A minibinder against the ribonuclease VapC

A methionine sits in the middle of the site we are looking at, with leucines and a phenylalanine nearby and charged side chains around the rim. The site belongs to the bacterial ribonuclease VapC, and our binder is a helical miniprotein of 90 residues. Every verdict on binding here comes from a prediction, with structures and outcomes alike computed rather than measured.

Here is the target: MRYLLDTSIVIAAMKGHPLVRKRLECTPLANVLLSPVVLGELAFGARKSAQVERNEARLAELAAKFQVPPLDARASLHYGELRARLEREGTPIGANGTWIAAHALALEAAVVTDNVREFSRVPSLVVENWTVEEA

And here is the starting binder: GLAGLIKRMEELAALLEPDDRAAALKMIEFFMEENSDSPEFIENAENYVGFLERVVERGNMPPSPETEMRKENLKVWQLFRPLGMGLYEN

This is the structural model for those sequences.
Amino acid sequence: MRYLLDTSIVIAAMKGHPLVRKRLECTPLANVLLSPVVLGELAFGARKSAQVERNEARLAELAAKFQVPPLDARASLHYGELRARLEREGTPIGANGTWIAAHALALEAAVVTDNVREFSRVPSLVVENWTVEEA
Amino acid sequence: GLAGLIKRMEELAALLEPDDRAAALKMIEFFMEENSDSPEFIENAENYVGFLERVVERGNMPPSPETEMRKENLKVWQLFRPLGMGLYEN
Repeated sequence: MRYLLDTSIVIAAMKGHPLVRKRLECTPLANVLLSPVVLGELAFGARKSAQVERNEARLAELAAKFQVPPLDARASLHYGELRARLEREGTPIGANGTWIAAHALALEAAVVTDNVREFSRVPSLVVENWTVEEA
Repeated sequence: GLAGLIKRMEELAALLEPDDRAAALKMIEFFMEENSDSPEFIENAENYVGFLERVVERGNMPPSPETEMRKENLKVWQLFRPLGMGLYEN
């Protein structure tokens, strides 16, 4: 199983969150994917940080260590279908979340997030929360 | 407190292989220089103590492909601790 980490989980991983760390120990690094959407959110966080240049350099190193699959045509078609469905049902999720979900569907990957409520609205998406104990 | 956590980090670092010890000493310097008393900063320092304890524990285990993978995975993520602690979060 490949895992697409959302922004909060990537930050928790970098901070050494005990439960996230425990899951990452057992997950081959090749199975950990970063979305370009998440990378953009981290880039925003670096631009607004106290040490912009240092944090941009650290972010470039992070992006080089992990796979960052592009948002391709398959992800884009999943996005259109998903957004239309969620709007029709009256249960929209945030724009960035919709892209992350669509990307995970195209990759056949699980989304790892602490925002289970929003991502669970996406049909057929495997959603895991690594900030809580396993059931 | 932070001073006690730093002392614990130093004790654990003394048990590490030279490369791991050098990395730990850099992180100890980071915690000493930032020297915050915020609950989040203290929690991050506590989490780093836990990481060092795990690295020592793993170093005492017989080598295996799984043990070496887990050790490497932890080290890779710890390279980015300053980034994780420094990013603006909204």

The binder's fourth helix lies across that methionine, the target's Met14, and its third helix reaches the target's Lys15, Arg21 and Glu25. Each variant is built on the current lead and compared with it, beginning with this design.

We begin in the fourth helix with F80L, and predicted affinity falls sharply. The binder's Phe80 rests against the target's Met14, Glu61, Leu62 and Lys65, whereas the leucine variant has no reliably modelled position on the target. Leucine is still hydrophobic, so that property alone seems insufficient here.

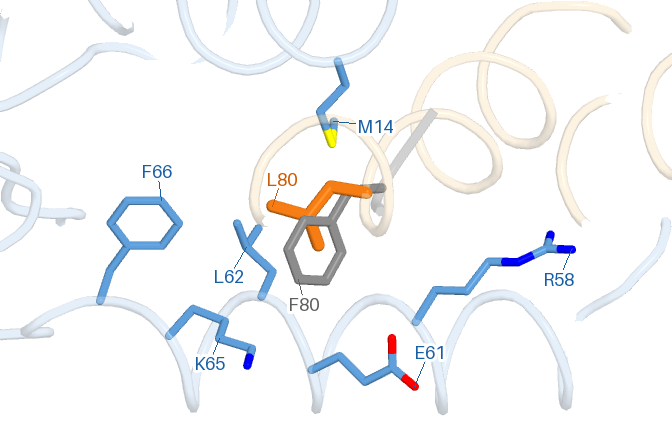
F80L, with the old side chain in gray, the new one in orange and target residues including Met14, Glu61, Leu62 and Lys65 in blue. Each close-up shows one of several predicted models, with close polar atoms joined by dashes; a bond that most other predictions lack is treated as absent in the text.

L87Y, at the end of the same helix, underperforms in silico. The leucine touches the target's Ile11, Gly45 and Ala46, and with tyrosine the complex becomes uncertain. Glycine and alanine let a side chain come close to the target's backbone, where a long, rigid ring may be hard to accommodate.

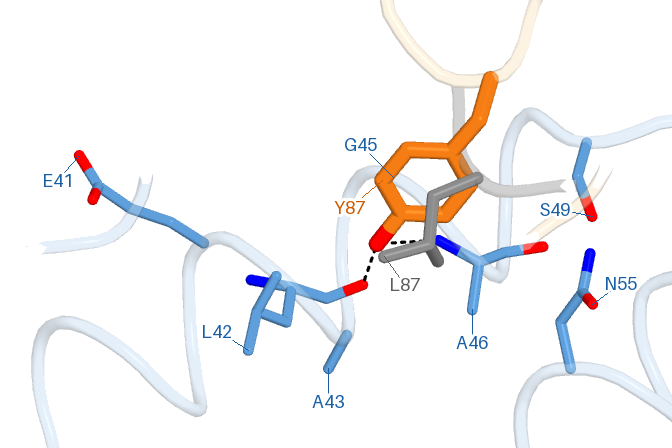
L87Y beside the target's Gly45, Ala46, Ser49 and Asn55.

In the loop just beyond, Y88N is predicted to weaken binding greatly. The tyrosine lies against the target's Phe44, Gly45 and Lys48, and its backbone hydrogen-bonds to that of Gly45. The variant cannot be placed with confidence. Asparagine could make the same backbone bond, which suggests that the ring's packing is what is missed.

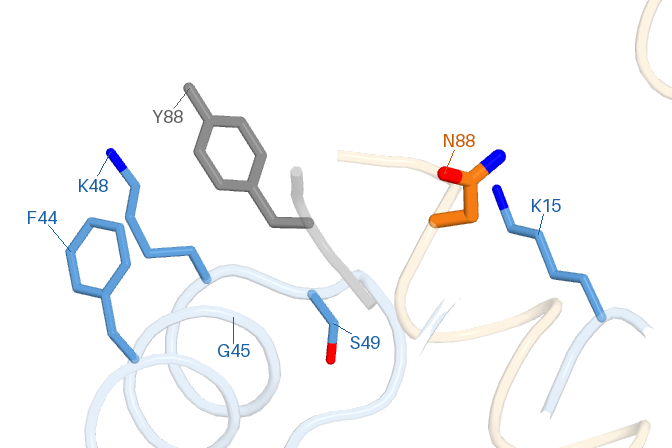
Y88N laid onto the earlier design's pose, near the target's Phe44, Gly45 and Lys48.

G84W is strongly disfavored by the calculation. This glycine in the fourth helix only grazes the target's Ile11, Met14 and Lys15, and tryptophan leaves no dependable model of the complex. Sparse contact need not mean spare room: the helix probably passes too close to the target for so large a side chain.

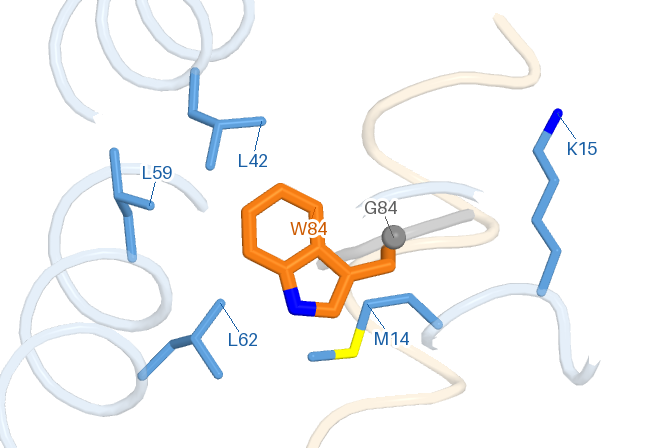
G84W among the target's Met14, Lys15, Leu42, Leu59 and Leu62.

With R81F, predicted affinity rises sharply. The arginine, also in the fourth helix, hydrogen-bonds to the backbone of the target's Lys15, while phenylalanine lies over Met14, Lys15 and Gly16. A flat ring plausibly suits the exposed backbone around a glycine. Elsewhere, the binder's Asn47 moves from the target's Pro18 to Gly16, its Phe51 meets Arg21, and its Arg70 forms a salt bridge with Glu25. This variant becomes the current lead.

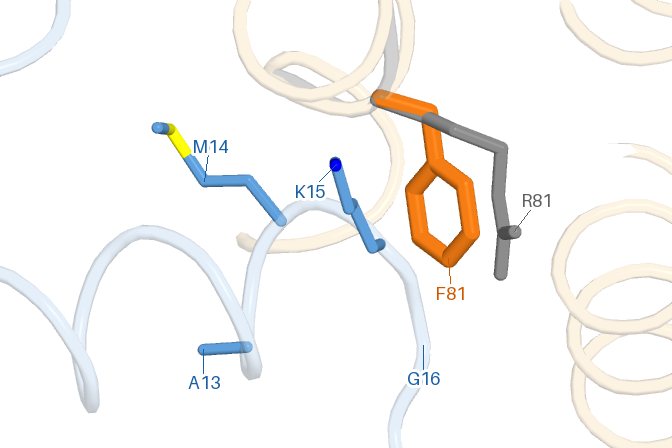
R81F against the target's Ala13, Met14, Lys15 and Gly16.

Next door, P82D gives a poorer predicted binder. Proline leans on the target's Arg58, and aspartate hardly reaches it, despite their opposite charges. Other contacts shift both ways: the binder's Trp77 trades the target's Met14 for Val20, for example, and its Arg70 loses the salt bridge to Glu25. No single change clearly accounts for the result, and the lead stands.

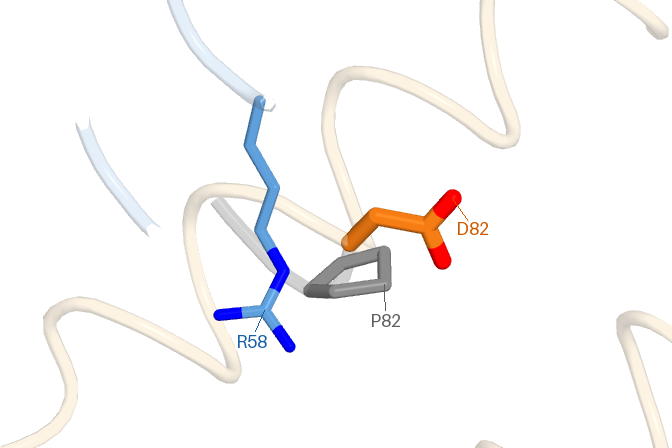
P82D next to the target's Arg58.

M85R underperforms by a wide margin in silico. The binder's Met85 extends from the fourth helix onto the target's Lys15, and the arginine variant finds no convincing bound arrangement. Methionine can lie along a lysine's hydrocarbon stem at no electrostatic cost, whereas arginine probably brings two positive charges together.

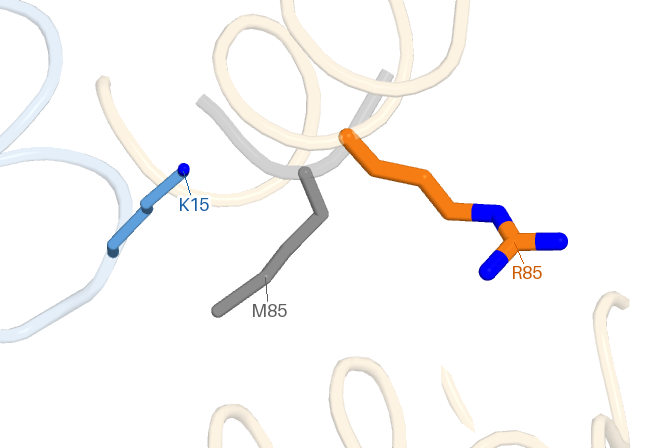
M85R alongside the target's Lys15.

W77I is predicted to strengthen binding. In the middle of the fourth helix, tryptophan covers the target's Ala13, Met14, Leu24 and Phe66, while isoleucine sits against Arg21, Leu24 and Glu25. The neighbors adjust, with the binder's Val76 gaining the target's Lys65 and its Leu79 taking over Glu61 from Phe80. Removing the bulky indole may let the helix settle more comfortably. W77I joins R81F in the current lead.

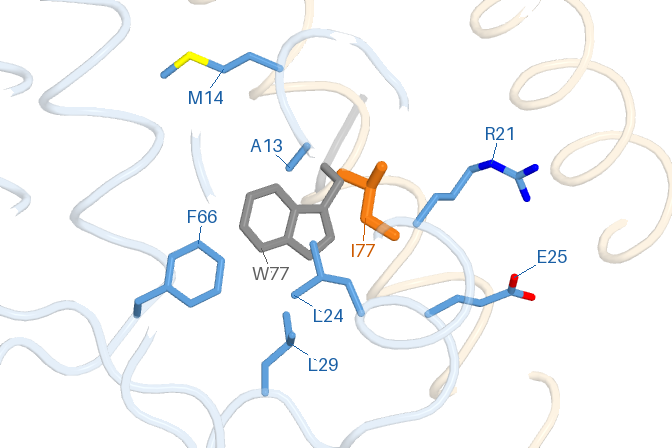
W77I with the target's Ala13, Met14, Arg21, Leu24, Glu25 and Phe66.

One turn back, N73S sends predicted affinity steeply down. The binder's Asn73 hydrogen-bonds to the backbone of the target's Leu24, Glu25 and Thr27, and touches Glu25 and Leu29. Serine keeps only the packing against Glu25. Its hydroxyl presumably falls short of the backbone groups that the longer amide ties together.

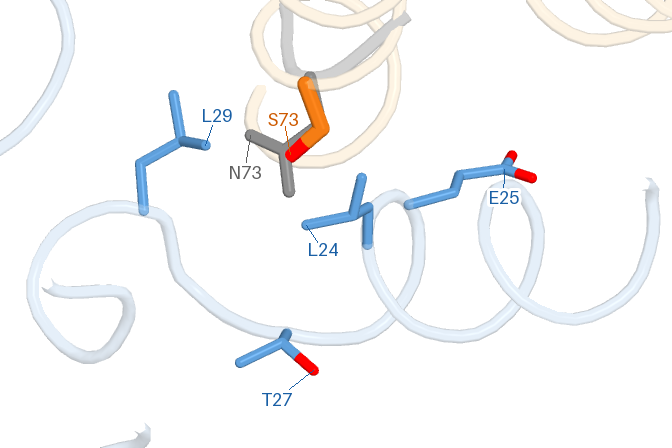
N73S facing the target's Leu24, Glu25, Thr27 and Leu29.

The calculation heavily disfavors V76Y. At this fourth-helix position, valine and tyrosine both touch the target's Leu29, Lys65 and Phe66, so the contacts do not explain the drop. Crowding by the larger ring is one possibility.

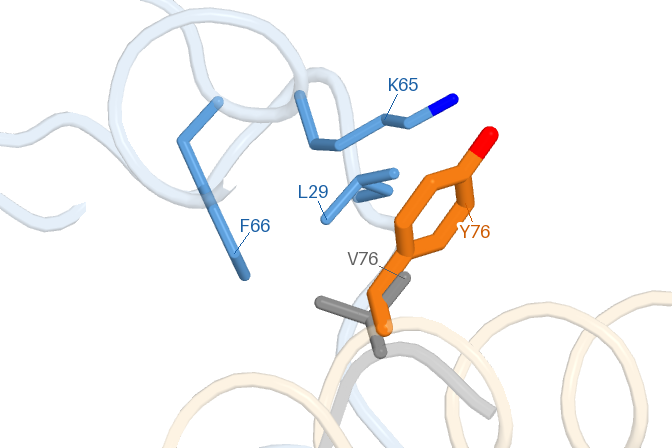
V76Y near the target's Leu29, Lys65 and Phe66.

L79V, a turn further on, makes a much poorer predicted binder. Leucine spans the target's Glu61, Leu62 and Lys65, and valine loses Lys65. A new contact between the binder's Leu87 and the target's Met14 does not compensate. Valine's shorter reach and lower preference for helices could both contribute.

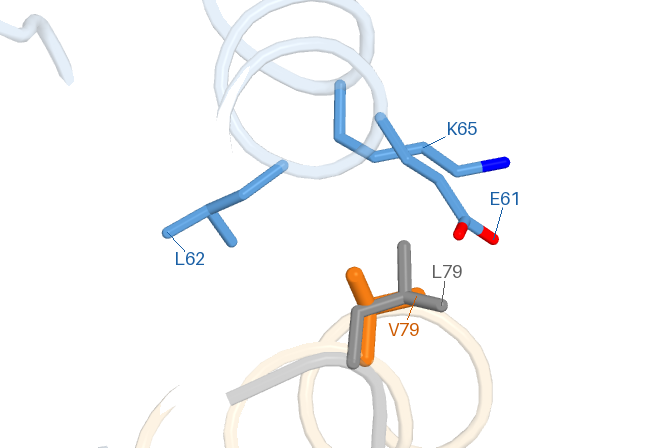
L79V beside the target's Glu61, Leu62 and Lys65.

N73H is predicted to weaken binding severely. Where asparagine bonds to the target's backbone at Leu24, Glu25 and Thr27, histidine yields no trustworthy complex. Both histidine and serine can form hydrogen bonds, so this position appears to need the particular length and geometry of asparagine's amide.

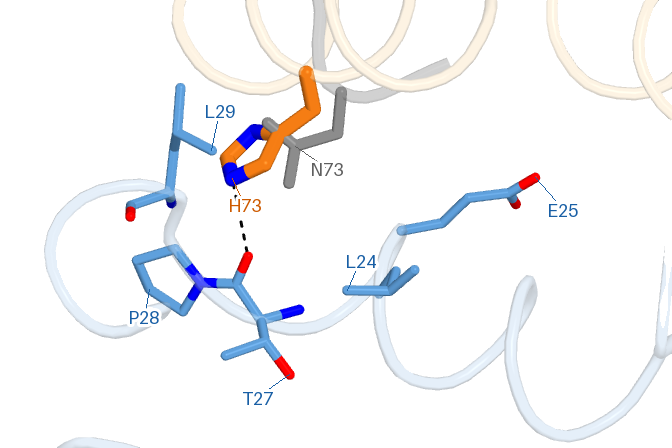
N73H with the target's Leu24, Glu25, Thr27, Pro28 and Leu29.

With L87Q, predicted affinity is about unchanged. In the current lead, leucine touches the target's Gly45, Ala46 and Asn55, and glutamine turns to Met14 instead. The binder's Gly86 loses its backbone hydrogen bond to the target's Asn55, while its Glu89 gains a salt bridge with Arg58. These changes may offset each other, with flexible glutamine adapting more easily than tyrosine did in the starting design. The lead keeps leucine.

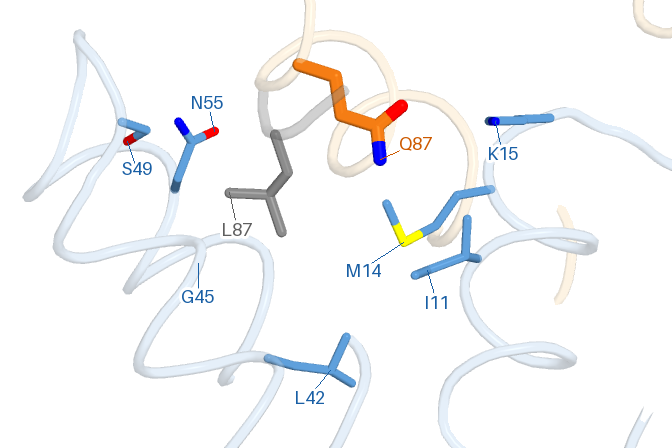
L87Q among the target's Ile11, Met14, Gly45 and Asn55.

P82D returns, now on a lead carrying Ile77, and it outperforms that lead in silico. Here proline touches the target's Arg58 and makes a backbone hydrogen bond to it, whereas aspartate only brushes it. The binder's Leu83 also loses Arg58, and its Tyr88 loses the target's Ile11, so the contacts offer no explanation. Longer-range attraction to Arg58 is conceivable, but the same mutation was disfavored with Trp77 present, so any benefit depends on context. P82D is carried forward.

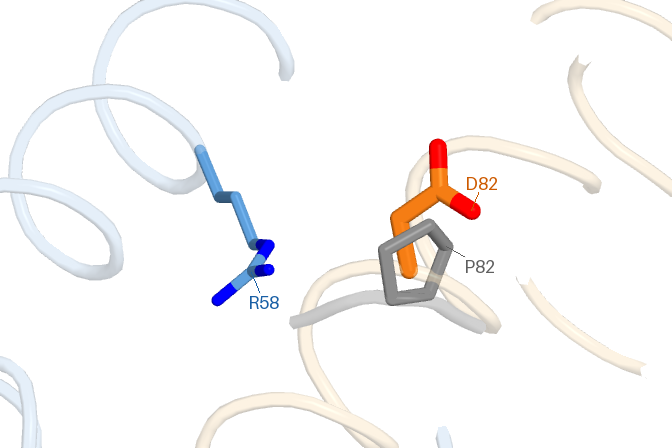
P82D and the target's Arg58.

F80R brings a large fall in predicted affinity. By now the binder's Phe80 nestles among the target's Val10, Ala13, Met14, Leu24, Leu62 and Phe66, much of it surface that Trp77 used to cover. With arginine, the binder's placement is unresolved. The likely cause is the cost of burying a charge in a nonpolar pocket.

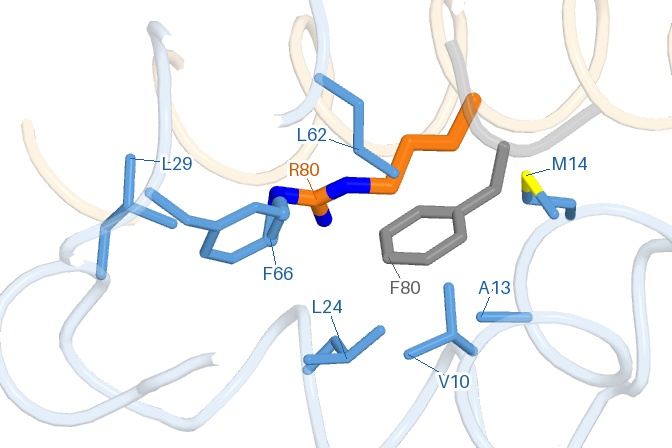
F80R amid the target's Val10, Ala13, Met14, Leu24, Leu62 and Phe66.

Near the start of the fourth helix, R70E is neither favored nor disfavored by the calculation. Arginine touches the target's Glu25 and Cys26, and glutamate stays against Glu25 despite their like charges, while the binder's Met69 picks up the target's Thr27. Water at the edge of the interface may soften the repulsion. The mutation is not kept.

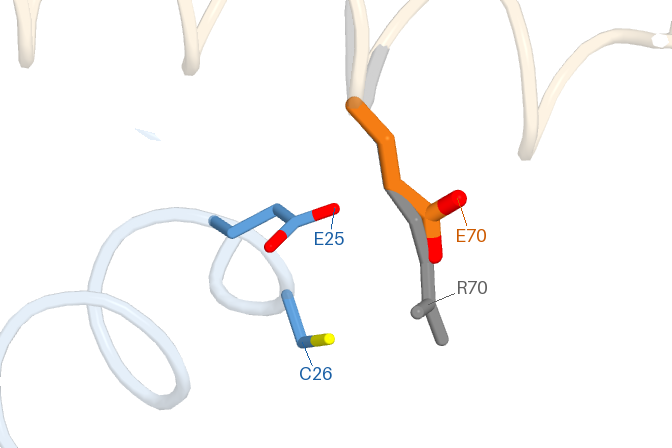
R70E near the target's Glu25 and Cys26.

R70M performs on a par with the current lead in silico. Methionine touches the target's Glu25 and Cys26 just as arginine does, which suggests that this contact has little need of a positive charge. Arginine stays.

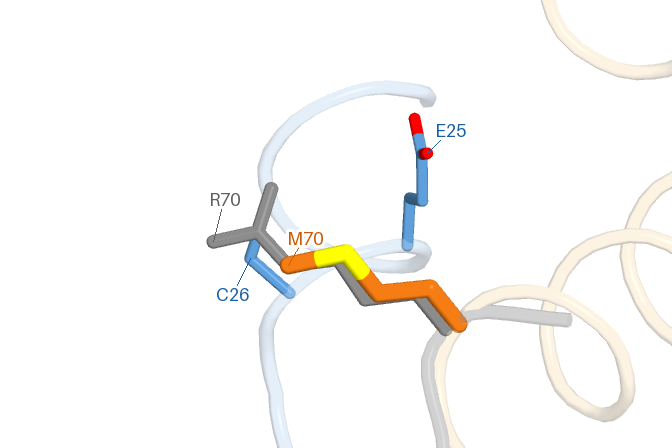
R70M beside the target's Glu25 and Cys26.

F80Y is a poorer predicted binder than the current lead. Tyrosine keeps phenylalanine's partners on the target, Val10, Ala13, Met14, Leu24, Leu62 and Phe66, so lost contacts are not the explanation. Its hydroxyl probably pays a price for leaving water. The penalty is milder than with leucine or arginine, consistent with a preference for a side chain that is both aromatic and nonpolar.

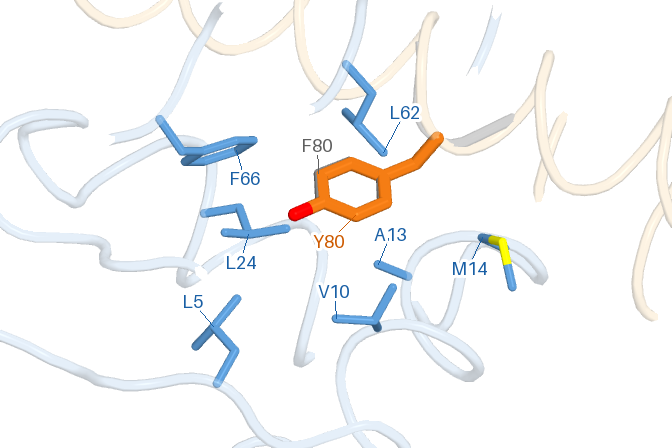
F80Y surrounded by the target's Val10, Ala13, Met14, Leu24, Leu62 and Phe66.

R70K leaves predicted binding essentially where it is. Lysine preserves arginine's charge and its contacts with the target's Glu25 and Cys26, and the lead is unchanged. With positive, neutral and negative side chains faring alike, this position seems to be permissive.

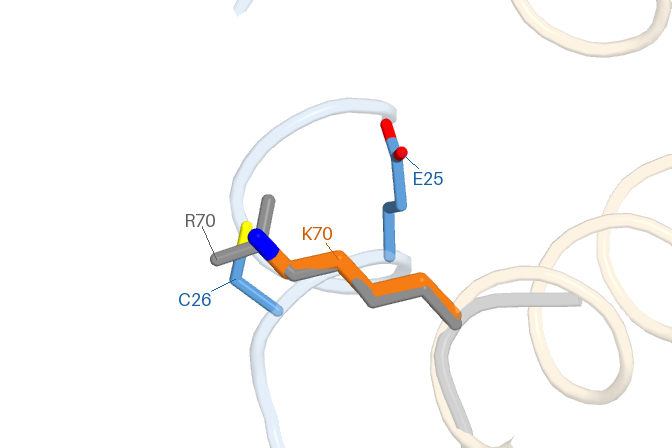
R70K against the target's Glu25 and Cys26.

The best design of the series is therefore W77I/R81F/P82D, a far better predicted binder than the start, with a confidently modelled interface.

Its sequence is: GLAGLIKRMEELAALLEPDDRAAALKMIEFFMEENSDSPEFIENAENYVGFLERVVERGNMPPSPETEMRKENLKVIQLFFDLGMGLYEN

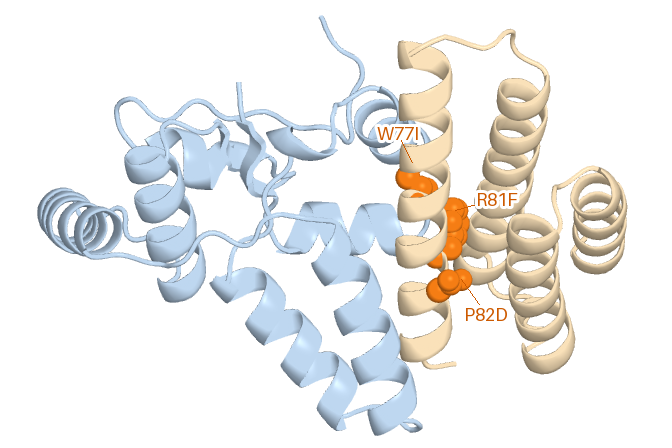
The whole final complex, with the target in pale blue, the binder in pale orange and the side chains of W77I/R81F/P82D as orange spheres.

So what does this target want from a binder? The predictions favor a helix with a nonpolar anchor and a polar one: Phe80 in the pocket around the target's Met14, Leu24, Leu62 and Phe66, and Asn73 bonded to the target's backbone at Leu24, Glu25 and Thr27. Around these, they favor a compact valine at binder position 76, isoleucine over tryptophan at 77, the reach of leucine at 79, and phenylalanine at 81, over the target's Gly16. Aspartate at 82 is favored only once Ile77 is in place. At the rim, the final model has salt bridges from the binder's Glu40 to the target's Lys15 and from its Arg54 and Arg58 to the target's Glu25, though no variant tests them. Binder position 70 tolerates either charge or none.

The predictions argue against large rings at binder positions 76, 84 and 87, against charge or a hydroxyl in the pocket that Phe80 fills, and against serine or histidine in place of Asn73. On earlier leads they also disfavor arginine at 85, beside the target's Lys15, and asparagine in place of Tyr88, although neither position is among the final design's main contacts. Overall, they favor side chains that fit closely over ones that are simply large, and a mutation's predicted effect can reverse when its neighbors change.